Sequential mutants of a nanobody against a GYD domain-containing protein

The target is a GYD domain-containing protein from a Deltaproteobacteria bacterium, and the binder is a nanobody; residues are numbered sequentially along each chain.

Target sequence: MIQINNAKLLKGYDHWKNEFEKESNIQMRERAGIKVLAYGWNEERERMYSVVEIESPESVKQVLMSPEGMQAIQDAGVDMTSMEMIPLT

Starting nanobody sequence: QVQLAETGGGLVQPGGARTLSCAASESPSSTVSMGWYRQAPGKPRELVAEIILKNTINYGDSLKGRFTISRDNAANTVNLQMNNLAPEDTALYYCNANYWRSGGVVEYWGQGTQVTVSS

Backbone model:
């Protein structure tokens, strides 16, 4: 399934992008079955957006629940209370 | 410490409907997920329905579209509407929530509410 993720950032987009593109984070997403199709910043909404292909919502939940995933999200400065996941069918 | 209080269980006739409610003592806006699991005697606990982050809904495979989960942020509740109940839906239904904390995600469970569908 394809899903749009978006969230506010606490440390800015350039910081988030550098963290998101780290090899360790790429490998973590690949192990979870998360394929990144696109990502970017929306200036008007002041939010990052990413488009991913996943097997199920559980793939993303497992990353969010893991200590490694939690640390990566915190390091990237994602405001998790703002995060939305929008499925596309 | 988050408290999860389930209500709405009880005895139901086949074909009937019920709404379970789970009241959280802390706003569910800071959860990774919140929802419902169930456990029938002699069976493993299984996912019924959950809300992941703001608005992503995940249903267990066995529900066949008879159940609907919703969240009332003003009331700090997550509700499970159950329709067309059958004896196989008899189980202890648990509220589950996974909250963001400084040291990681912390999982909370309610004590469970029994739904019994008469044969």
């Amino acid at each position: 399934m394809i899903q749009i993720n978006n969230a506010k950032l606490l440390k800015g987009y350039d910081h988030w992008k550098n963290e998101f593109e780290k090899e360790s984070n790429i490998q973590m997403r690949e192990r979870a079955g998360i394929k990144v199709l696109a990502y970017g910043w929306n200036e008007e909404r002041e939010r990052m957006y990413s488009v991913v292909e996943i097997e199920s919502p559980e793939s993303v939940k497992q990353v969010l629940m893991s200590p490694e995933g939690m640390q990566a999200i915190q390091d990237a400065g994602v405001d998790m209370t703002s995060m939305e996941m929008i499925p596309l069918t | 410490q988050v408290q999860l209080a389930e209500t709405g269980g009880g005895l139901v006739q086949p074909g009937g409907a019920r709404t379970l409610s789970c009241a959280a003592s802390e706003s569910p806006s800071s959860t990774v997920s919140m929802g419902w699991y169930r456990q029938a005697p002699g069976k493993p606990r299984e996912l019924v329905a959950e809300i992941i982050l703001k608005n992503t809904i995940n249903y267990g495979d066995s529900l066949k579209g008879r159940f609907t989960i919703s969240r009332d942020n003003a009331a700090n509740t997550v509700n499970l509407q159950m329709n067309n109940l059958a004896p196989e839906d008899t189980a202890l239904y648990y509220c589950n929530a996974n909250y963001w904390r400084s040291g990681g995600v912390v999982e909370y469970w309610g004590q469970g509410t029994q739904v019994t569908v008469s044969s």

The structures and the outcomes below are all computed, not measured: each effect comes from comparing the interface scores that a structure prediction model gives to the mutant and to the best design before it, called here the template. The template is at first the starting nanobody.

The first mutant carries S29→I, in CDR1 of the nanobody. It is predicted to bind the target more tightly than the template. S29 lies at the edge of the interface, where it makes only slight contact with T81 of the target, and I29 does no more in the model. The contacts therefore do not account for the gain. An inference is that a larger, greasier side chain is simply more favourable than serine at this margin. The change is kept, and the template now has I29.

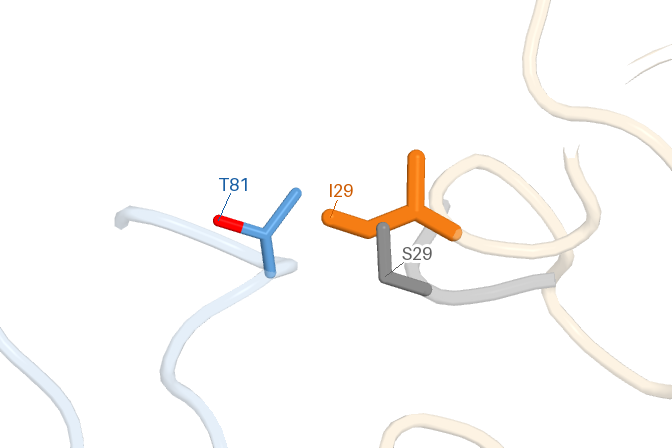
Close-up of S29→I beside T81 of the target, with the old side chain in gray, the new one in orange and the target residue in blue. The close-ups each come from a single predicted structure, whose polar contacts are dashed; the discussion ignores those that don't recur across predictions.

The next mutant is E50→Q, at the start of CDR2. Model output for this change is strongly impaired binding to the target. In the template, E50 forms a salt bridge with K61 on a target helix and rests against the same lysine, although the acidic E58 of the target is also nearby. With Q50 the model no longer places the interface with confidence. Glutamine is close to glutamate in size but carries no charge, so the likely reason is the loss of the ionic partner for K61. The template keeps E50.

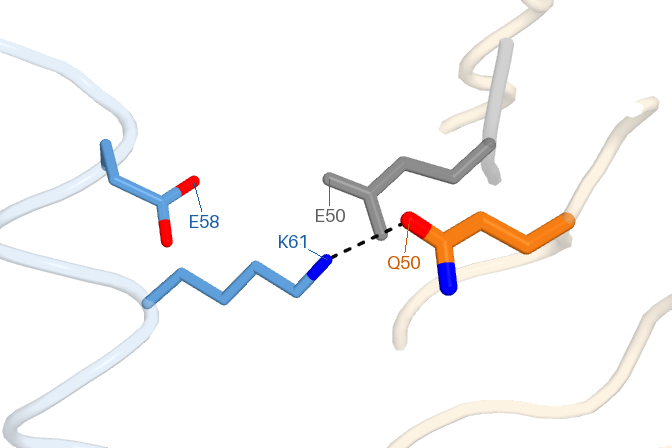
Close-up of E50→Q with the target residues E58 and K61.

In the mutant G104→S, the change falls in CDR3. It is likely to bind the target about as well as the template. G104 only grazes M70, a helical residue of the target, and S104 does the same. Serine adds a small polar group without adding a contact, which is consistent with the flat result. The template keeps G104.

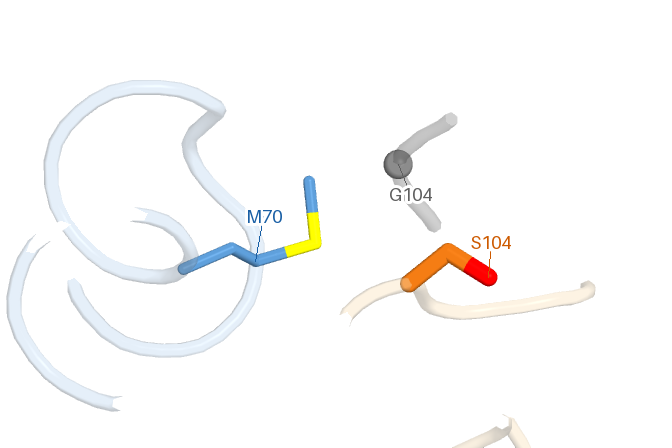
Close-up of G104→S with the target residue M70.

The mutant L53→V/G104→Y combines a change in CDR2 with one in CDR3. Its interface score is likely better than that of the template. L53 sits against L64 and M83 of the target; V53 gives up L64 and lies against M83 and M85. Y104, despite its size, still makes only marginal contact with M70. Elsewhere T56 of the nanobody gains a hydrogen bond to Q3, while K54 loses its salt bridge with E84, and both I52 and T56 lose their packing against M85. This mixed balance does not explain the gain, and the pair does not show which change is responsible. Both are carried forward, so the template now has I29, V53 and Y104.

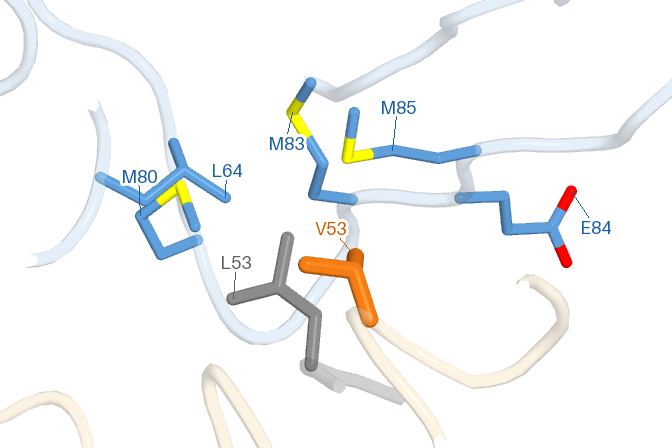
Close-up of L53→V with target residues including L64, M83 and M85.

The mutant G103→V/V105→Y places two larger side chains in CDR3. Per the model, binding moves far downward relative to the template. The backbone of G103 had formed a hydrogen bond to Q74 of the target; V103 instead touches Q74 through packing. Y105 still covers M65 and M70, as V105 did. Away from the changes, V32 loses L64 and N58 loses P57. The added bulk may disturb how the nanobody settles on the helices, but this is an inference, and the two changes cannot be separated. The template is unchanged.

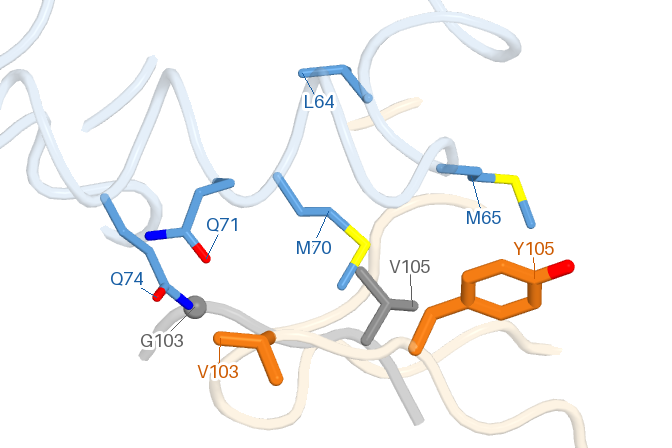
Close-up of G103→V and V105→Y with target residues including M65, M70 and Q74.

The mutant W100→Y exchanges one aromatic residue of CDR3 for another. It is expected to weaken the complex with the target. W100 lies against M70, I73 and M80 of the target, and Y100 keeps the two methionines but loses I73. K54 regains its salt bridge with E84, while T56 loses its hydrogen bond to Q3. Tyrosine has a smaller ring system than tryptophan, so reduced cover of this hydrophobic patch is a reasonable inference. The template keeps W100.

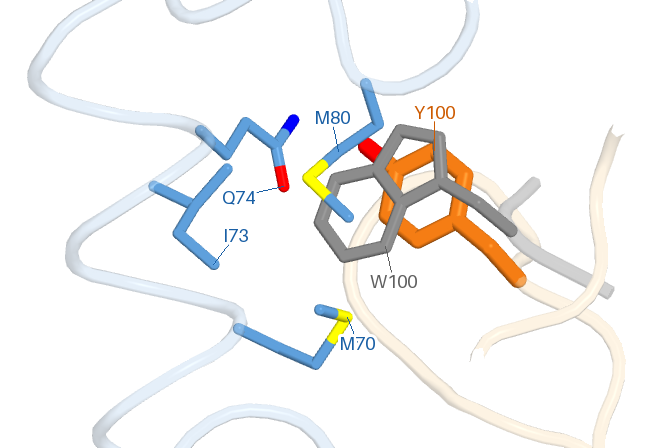
Close-up of W100→Y with target residues including M70, I73 and M80.

The mutant N98→L/W100→Y adds a second CDR3 change to the one just described. It is predicted to bind the target far less tightly than the template. N98 contacts M65 in the template, and W100 contacts M70, I73 and M80, but in this mutant neither position is placed with confidence. Y100 alone is predicted to be less damaging, so L98 appears to add to the harm, at least beside Y100. Leucine lacks the polar amide of asparagine, which may matter here even though the neighbouring M65 is hydrophobic. The template stays as it was.

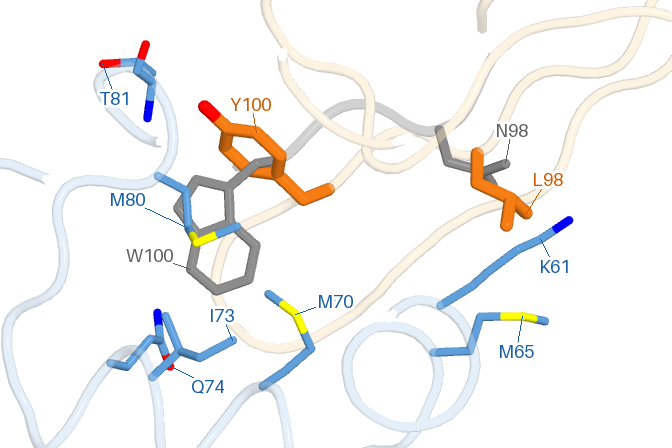
Close-up of N98→L and W100→Y with target residues including M65, M70, I73 and M80.

The mutant T56→N changes a polar residue of CDR2. Model output for it is essentially unaltered binding to the target. The side chain of T56 forms hydrogen bonds to Q3 and to the backbone of M85, and it rests on P57. N56 keeps Q3 and P57 but loses the bond to M85. Asparagine is also small and polar, which may be why the exchange is tolerated. The template keeps T56.

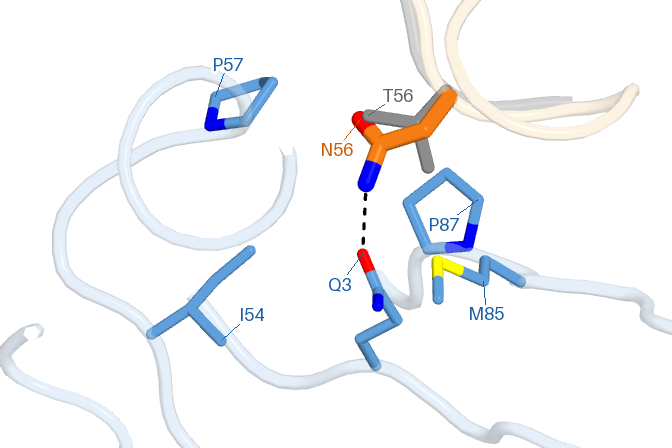
Close-up of T56→N with target residues including Q3, P57 and M85.

In S102→N the change is again in CDR3. The mutant is likely to bind the target about as well as the template. S102 comes only marginally close to Q74 of the target, and N102 is in the same situation. One polar residue replaces another at a place with little contact to gain or lose. The template keeps S102.

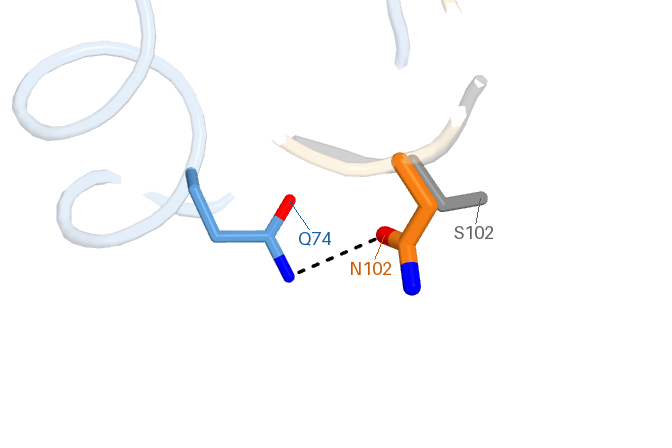
Close-up of S102→N with the target residue Q74.

The mutant N98→V tests position 98 on its own. Its interface score is likely worse than that of the template. V98 still contacts M65, as N98 does. The hydrogen bond to K61 shifts from Y37 to S33, both in the nanobody. Since the direct contact survives, it does not explain the loss; as with L98, the inference is that a purely hydrophobic side chain cannot replace the polar amide. The template keeps N98.

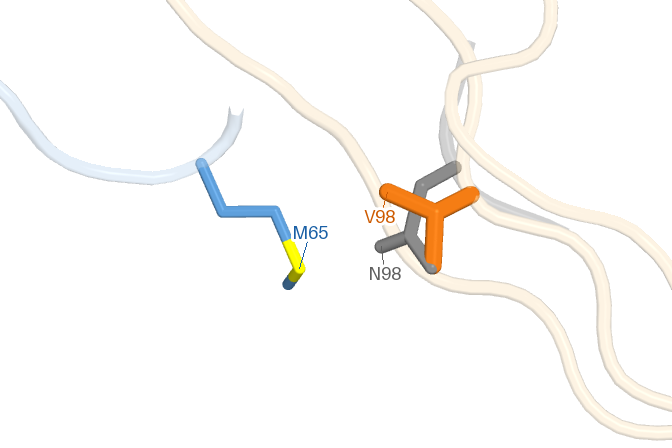
Close-up of N98→V with the target residue M65.

The mutant I52→M/N55→M introduces two methionines in CDR2. Per the model, binding moves downward relative to the template. I52 sits on P57 and K61 of the target; M52 keeps both and adds V60. M55 holds the same contact with I86 as N55. The only contact lost is that between S33 and K61. The contacts therefore give little reason for the decline, and neither methionine can be blamed alone. The template is unchanged.

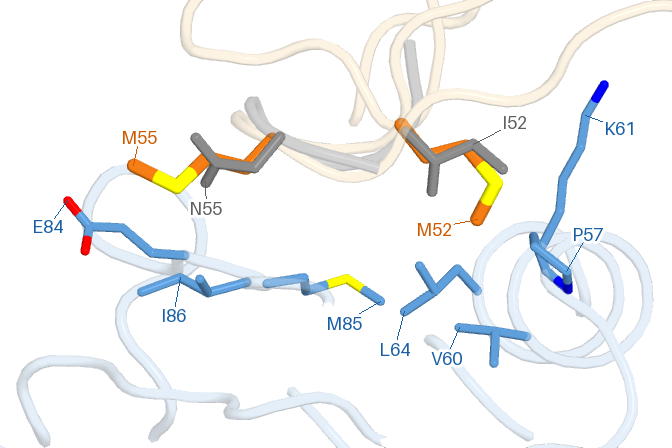
Close-up of I52→M and N55→M with target residues including P57, V60, K61 and I86.

In V53→L/G103→K, leucine returns to position 53 and a lysine enters CDR3. The mutant is expected to leave the strength of the complex roughly unchanged. L53 recovers L64 while keeping M83 and M85. K103 rests against Q71, and the backbone hydrogen bond from position 103 to Q74 is gone. Several other contacts are exchanged, among them the loss of the T56 bond to Q3. Gains and losses seem to balance, so the bond to Q74 does not look indispensable. The template keeps V53 and G103.

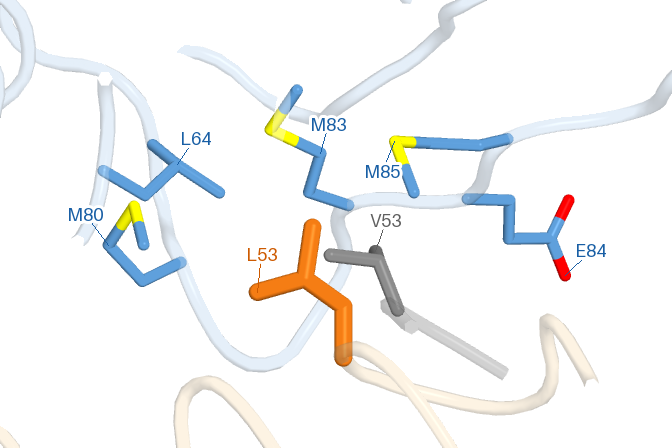
Close-up of V53→L with target residues including L64, M83 and M85.

The mutant N55→Y places an aromatic residue in CDR2. It is predicted to bind the target far more tightly than the template. N55 touches only I86 on a target strand, whereas Y55 lies across E84, M85 and I86. The model also shows new backbone-to-backbone hydrogen bonds from V53 and T56 to M85. A broad aromatic side chain can cover more of the strand than asparagine, which is the likely source of the gain. The change is kept, and the template now has I29, V53, Y55 and Y104.

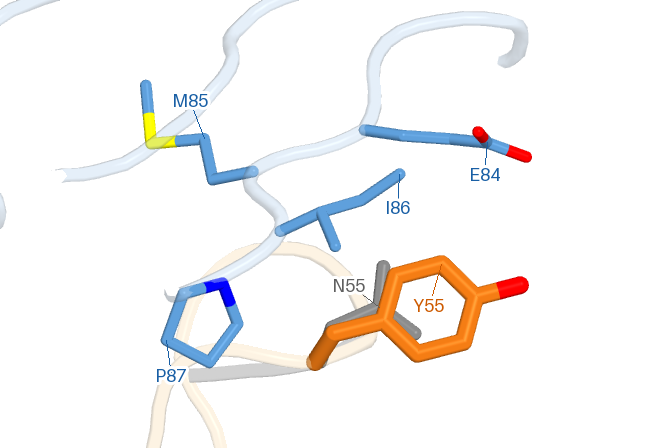
Close-up of N55→Y with target residues including E84, M85 and I86.

The mutant I57→T changes a residue near the end of CDR2. Model output for it is nearly unaltered binding to the target. I57 has only a faint contact with P57 of the target, and T57 has the same. Threonine is more polar than isoleucine, but with so little target surface nearby the difference has little to act on. The template keeps I57.

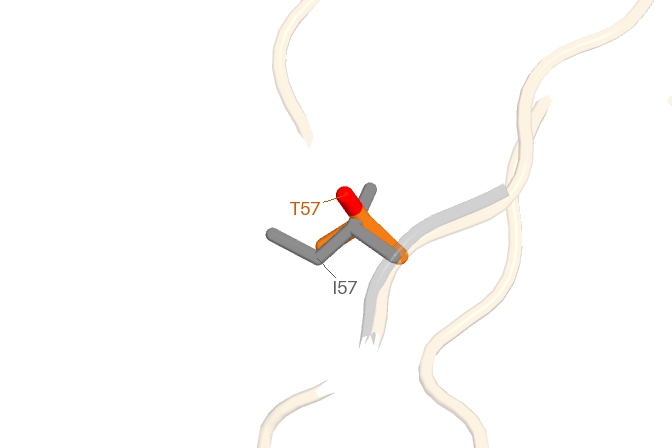
Close-up of I57→T, with no target residue close enough to be drawn.

The mutant E50→M/I52→V changes two CDR2 residues that face the same target helix. It is likely to bind the target far less avidly than the template. E50 holds K61 through a salt bridge, and I52 rests on P57 and K61; in the mutant the model places neither new side chain with confidence. Methionine, like glutamine at this position, has no charge to offer K61, which is the probable reason. The part played by V52 remains unknown. The template is unchanged.

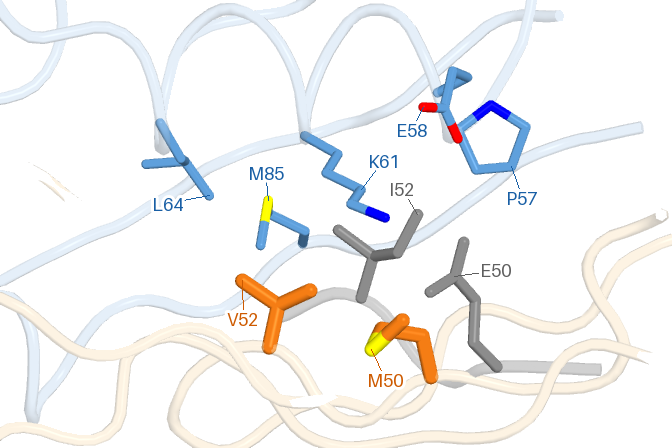
Close-up of E50→M and I52→V with target residues including P57, E58 and K61.

In Y55→D, a small acidic residue replaces the tyrosine of CDR2. The interface score is likely far worse than that of the template. Y55 covers E84, M85 and I86, while D55 makes only weak contact with M85, I86 and P87. The backbone bond between V53 and M85 is lost, as is the hydrogen bond from Y37 to K61. K54 regains a salt bridge with E84, but this does not compensate. The inference is that aspartate lacks the aromatic surface this strand favours. The template keeps Y55.

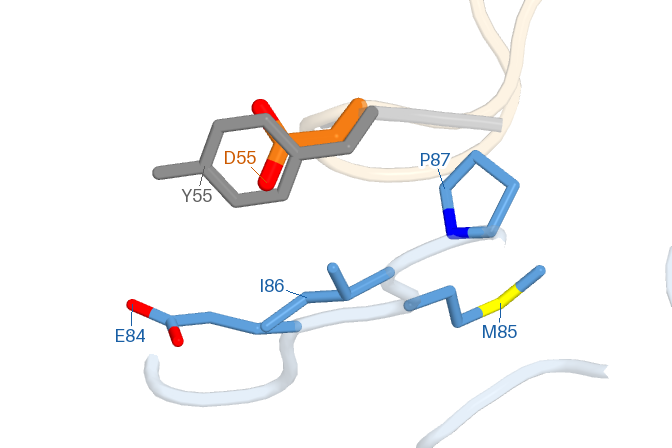
Close-up of Y55→D with target residues including E84, M85 and I86.

The mutant V32→T/T56→Y changes one residue in CDR1 and one in CDR2. Per the model, binding moves far downward relative to the template. V32 contacts L64 and M65, and T32 keeps only L64. Y56 retains the hydrogen bond to Q3 and spreads over Q3, I54, P57 and P87, but both of the hydrogen bonds T56 makes with M85 disappear. V53 also loses contact with M83 and E84. Tyrosine is much larger than threonine and may force the loop away from the strand, though the share of each change is unresolved. The template is unchanged.

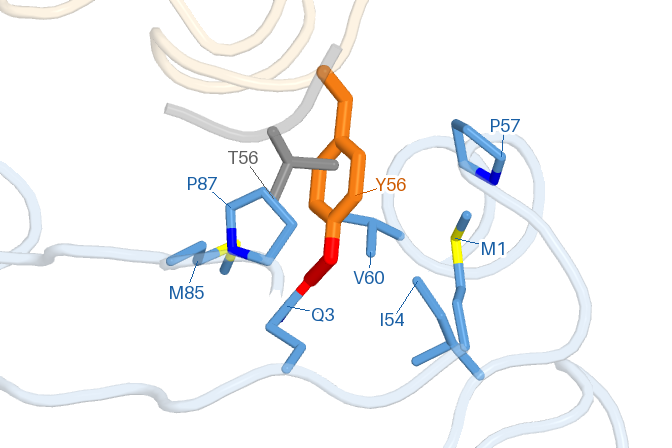
Close-up of T56→Y with target residues including Q3, P57, M85 and P87.

The mutant I52→E puts an acidic residue in the middle of CDR2. It is expected to weaken the complex with the target severely. I52 rests on P57 and K61, and with E52 the model finds no dependable placement for the interface. Glutamate could in principle attract K61, but it is a poor substitute for an aliphatic side chain against proline, which is the likely reason for the loss. The template keeps I52.

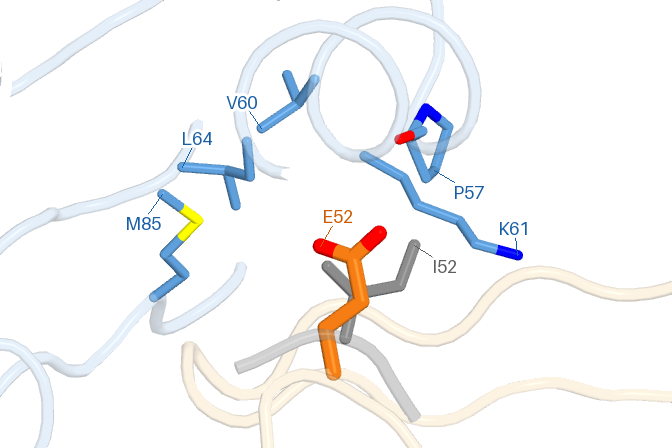
Close-up of I52→E, laid onto the earlier design's pose, with target residues including P57, K61 and M85.

The mutant Y55→D/G103→N repeats the aspartate with a further change in CDR3. It is predicted to bind the target far less tightly than the template. D55 again makes only weak contact with M85, I86 and P87, and V53 again loses its backbone bond to M85. N103 lies at the margin, near M70, Q71 and Q74. Y55→D alone gives a similarly large loss, so the aspartate is sufficient to explain the result, and nothing can be said about N103. The template is unchanged.

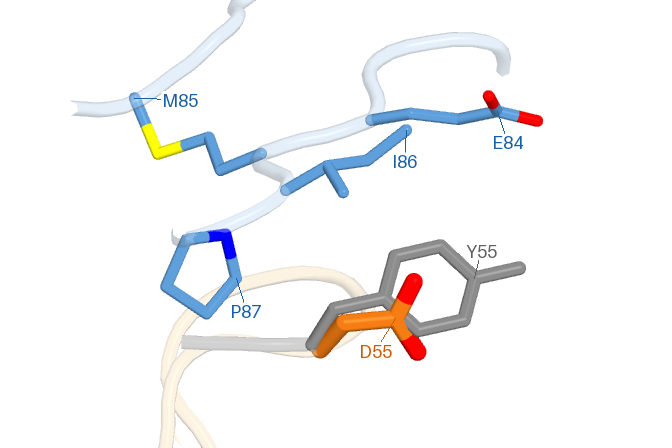
Close-up of Y55→D with target residues including E84, M85 and I86.

The best design overall is thus the mutant with S29→I, L53→V, N55→Y and G104→Y. It is predicted to bind far better than the starting nanobody, although the model is only moderately confident of its interface.

Final nanobody sequence: QVQLAETGGGLVQPGGARTLSCAASESPISTVSMGWYRQAPGKPRELVAEIIVKYTINYGDSLKGRFTISRDNAANTVNLQMNNLAPEDTALYYCNANYWRSGYVVEYWGQGTQVTVSS

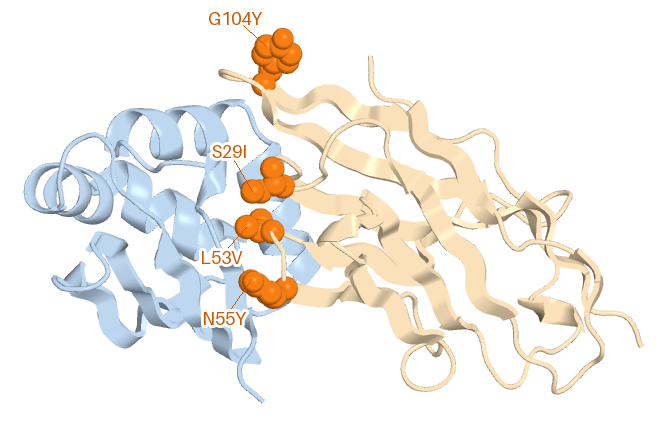
The whole final complex, with the target in pale blue, the nanobody in pale orange and the side chains that differ from the start as orange spheres.

Taken together, the predictions favor a binder that meets two features of this target: a helical face around P57, K61, M65, M70 and M80, and the strand from E84 to P87. Against K61 they favor an acidic residue at position 50, since both neutral replacements, one of them made together with a second change, are predicted to be very harmful. Beside it, position 52 is best left as isoleucine: glutamate is strongly disfavored, while the evidence against methionine and valine comes only from paired changes. Position 98 favors asparagine over valine, and probably over leucine, and position 100 favors the wide ring system of tryptophan over tyrosine.

On the strand, the clearest preference is for tyrosine at position 55, with asparagine much weaker and aspartate to be avoided. Position 56 accepts threonine or asparagine, both small and polar; tyrosine there is doubtful, having been tried only with V32→T. Position 53 seems to accept either valine or leucine, though neither exchange was tried alone. At the margins, positions 57 and 102 tolerate small polar residues, and position 29 gains from isoleucine for reasons the contacts do not show. Tyrosine at 104 belongs to a favorable pair, but its own share is unknown. Larger residues at 103 and 105 call for caution, because valine and tyrosine there fail together, while lysine at 103 is tolerated beside leucine at 53. The predictions thus favor keeping the charge at 50 and the hydrophobic and aromatic contacts at 52, 55 and 100, and avoiding acidic residues where the nanobody needs to cover hydrophobic surface.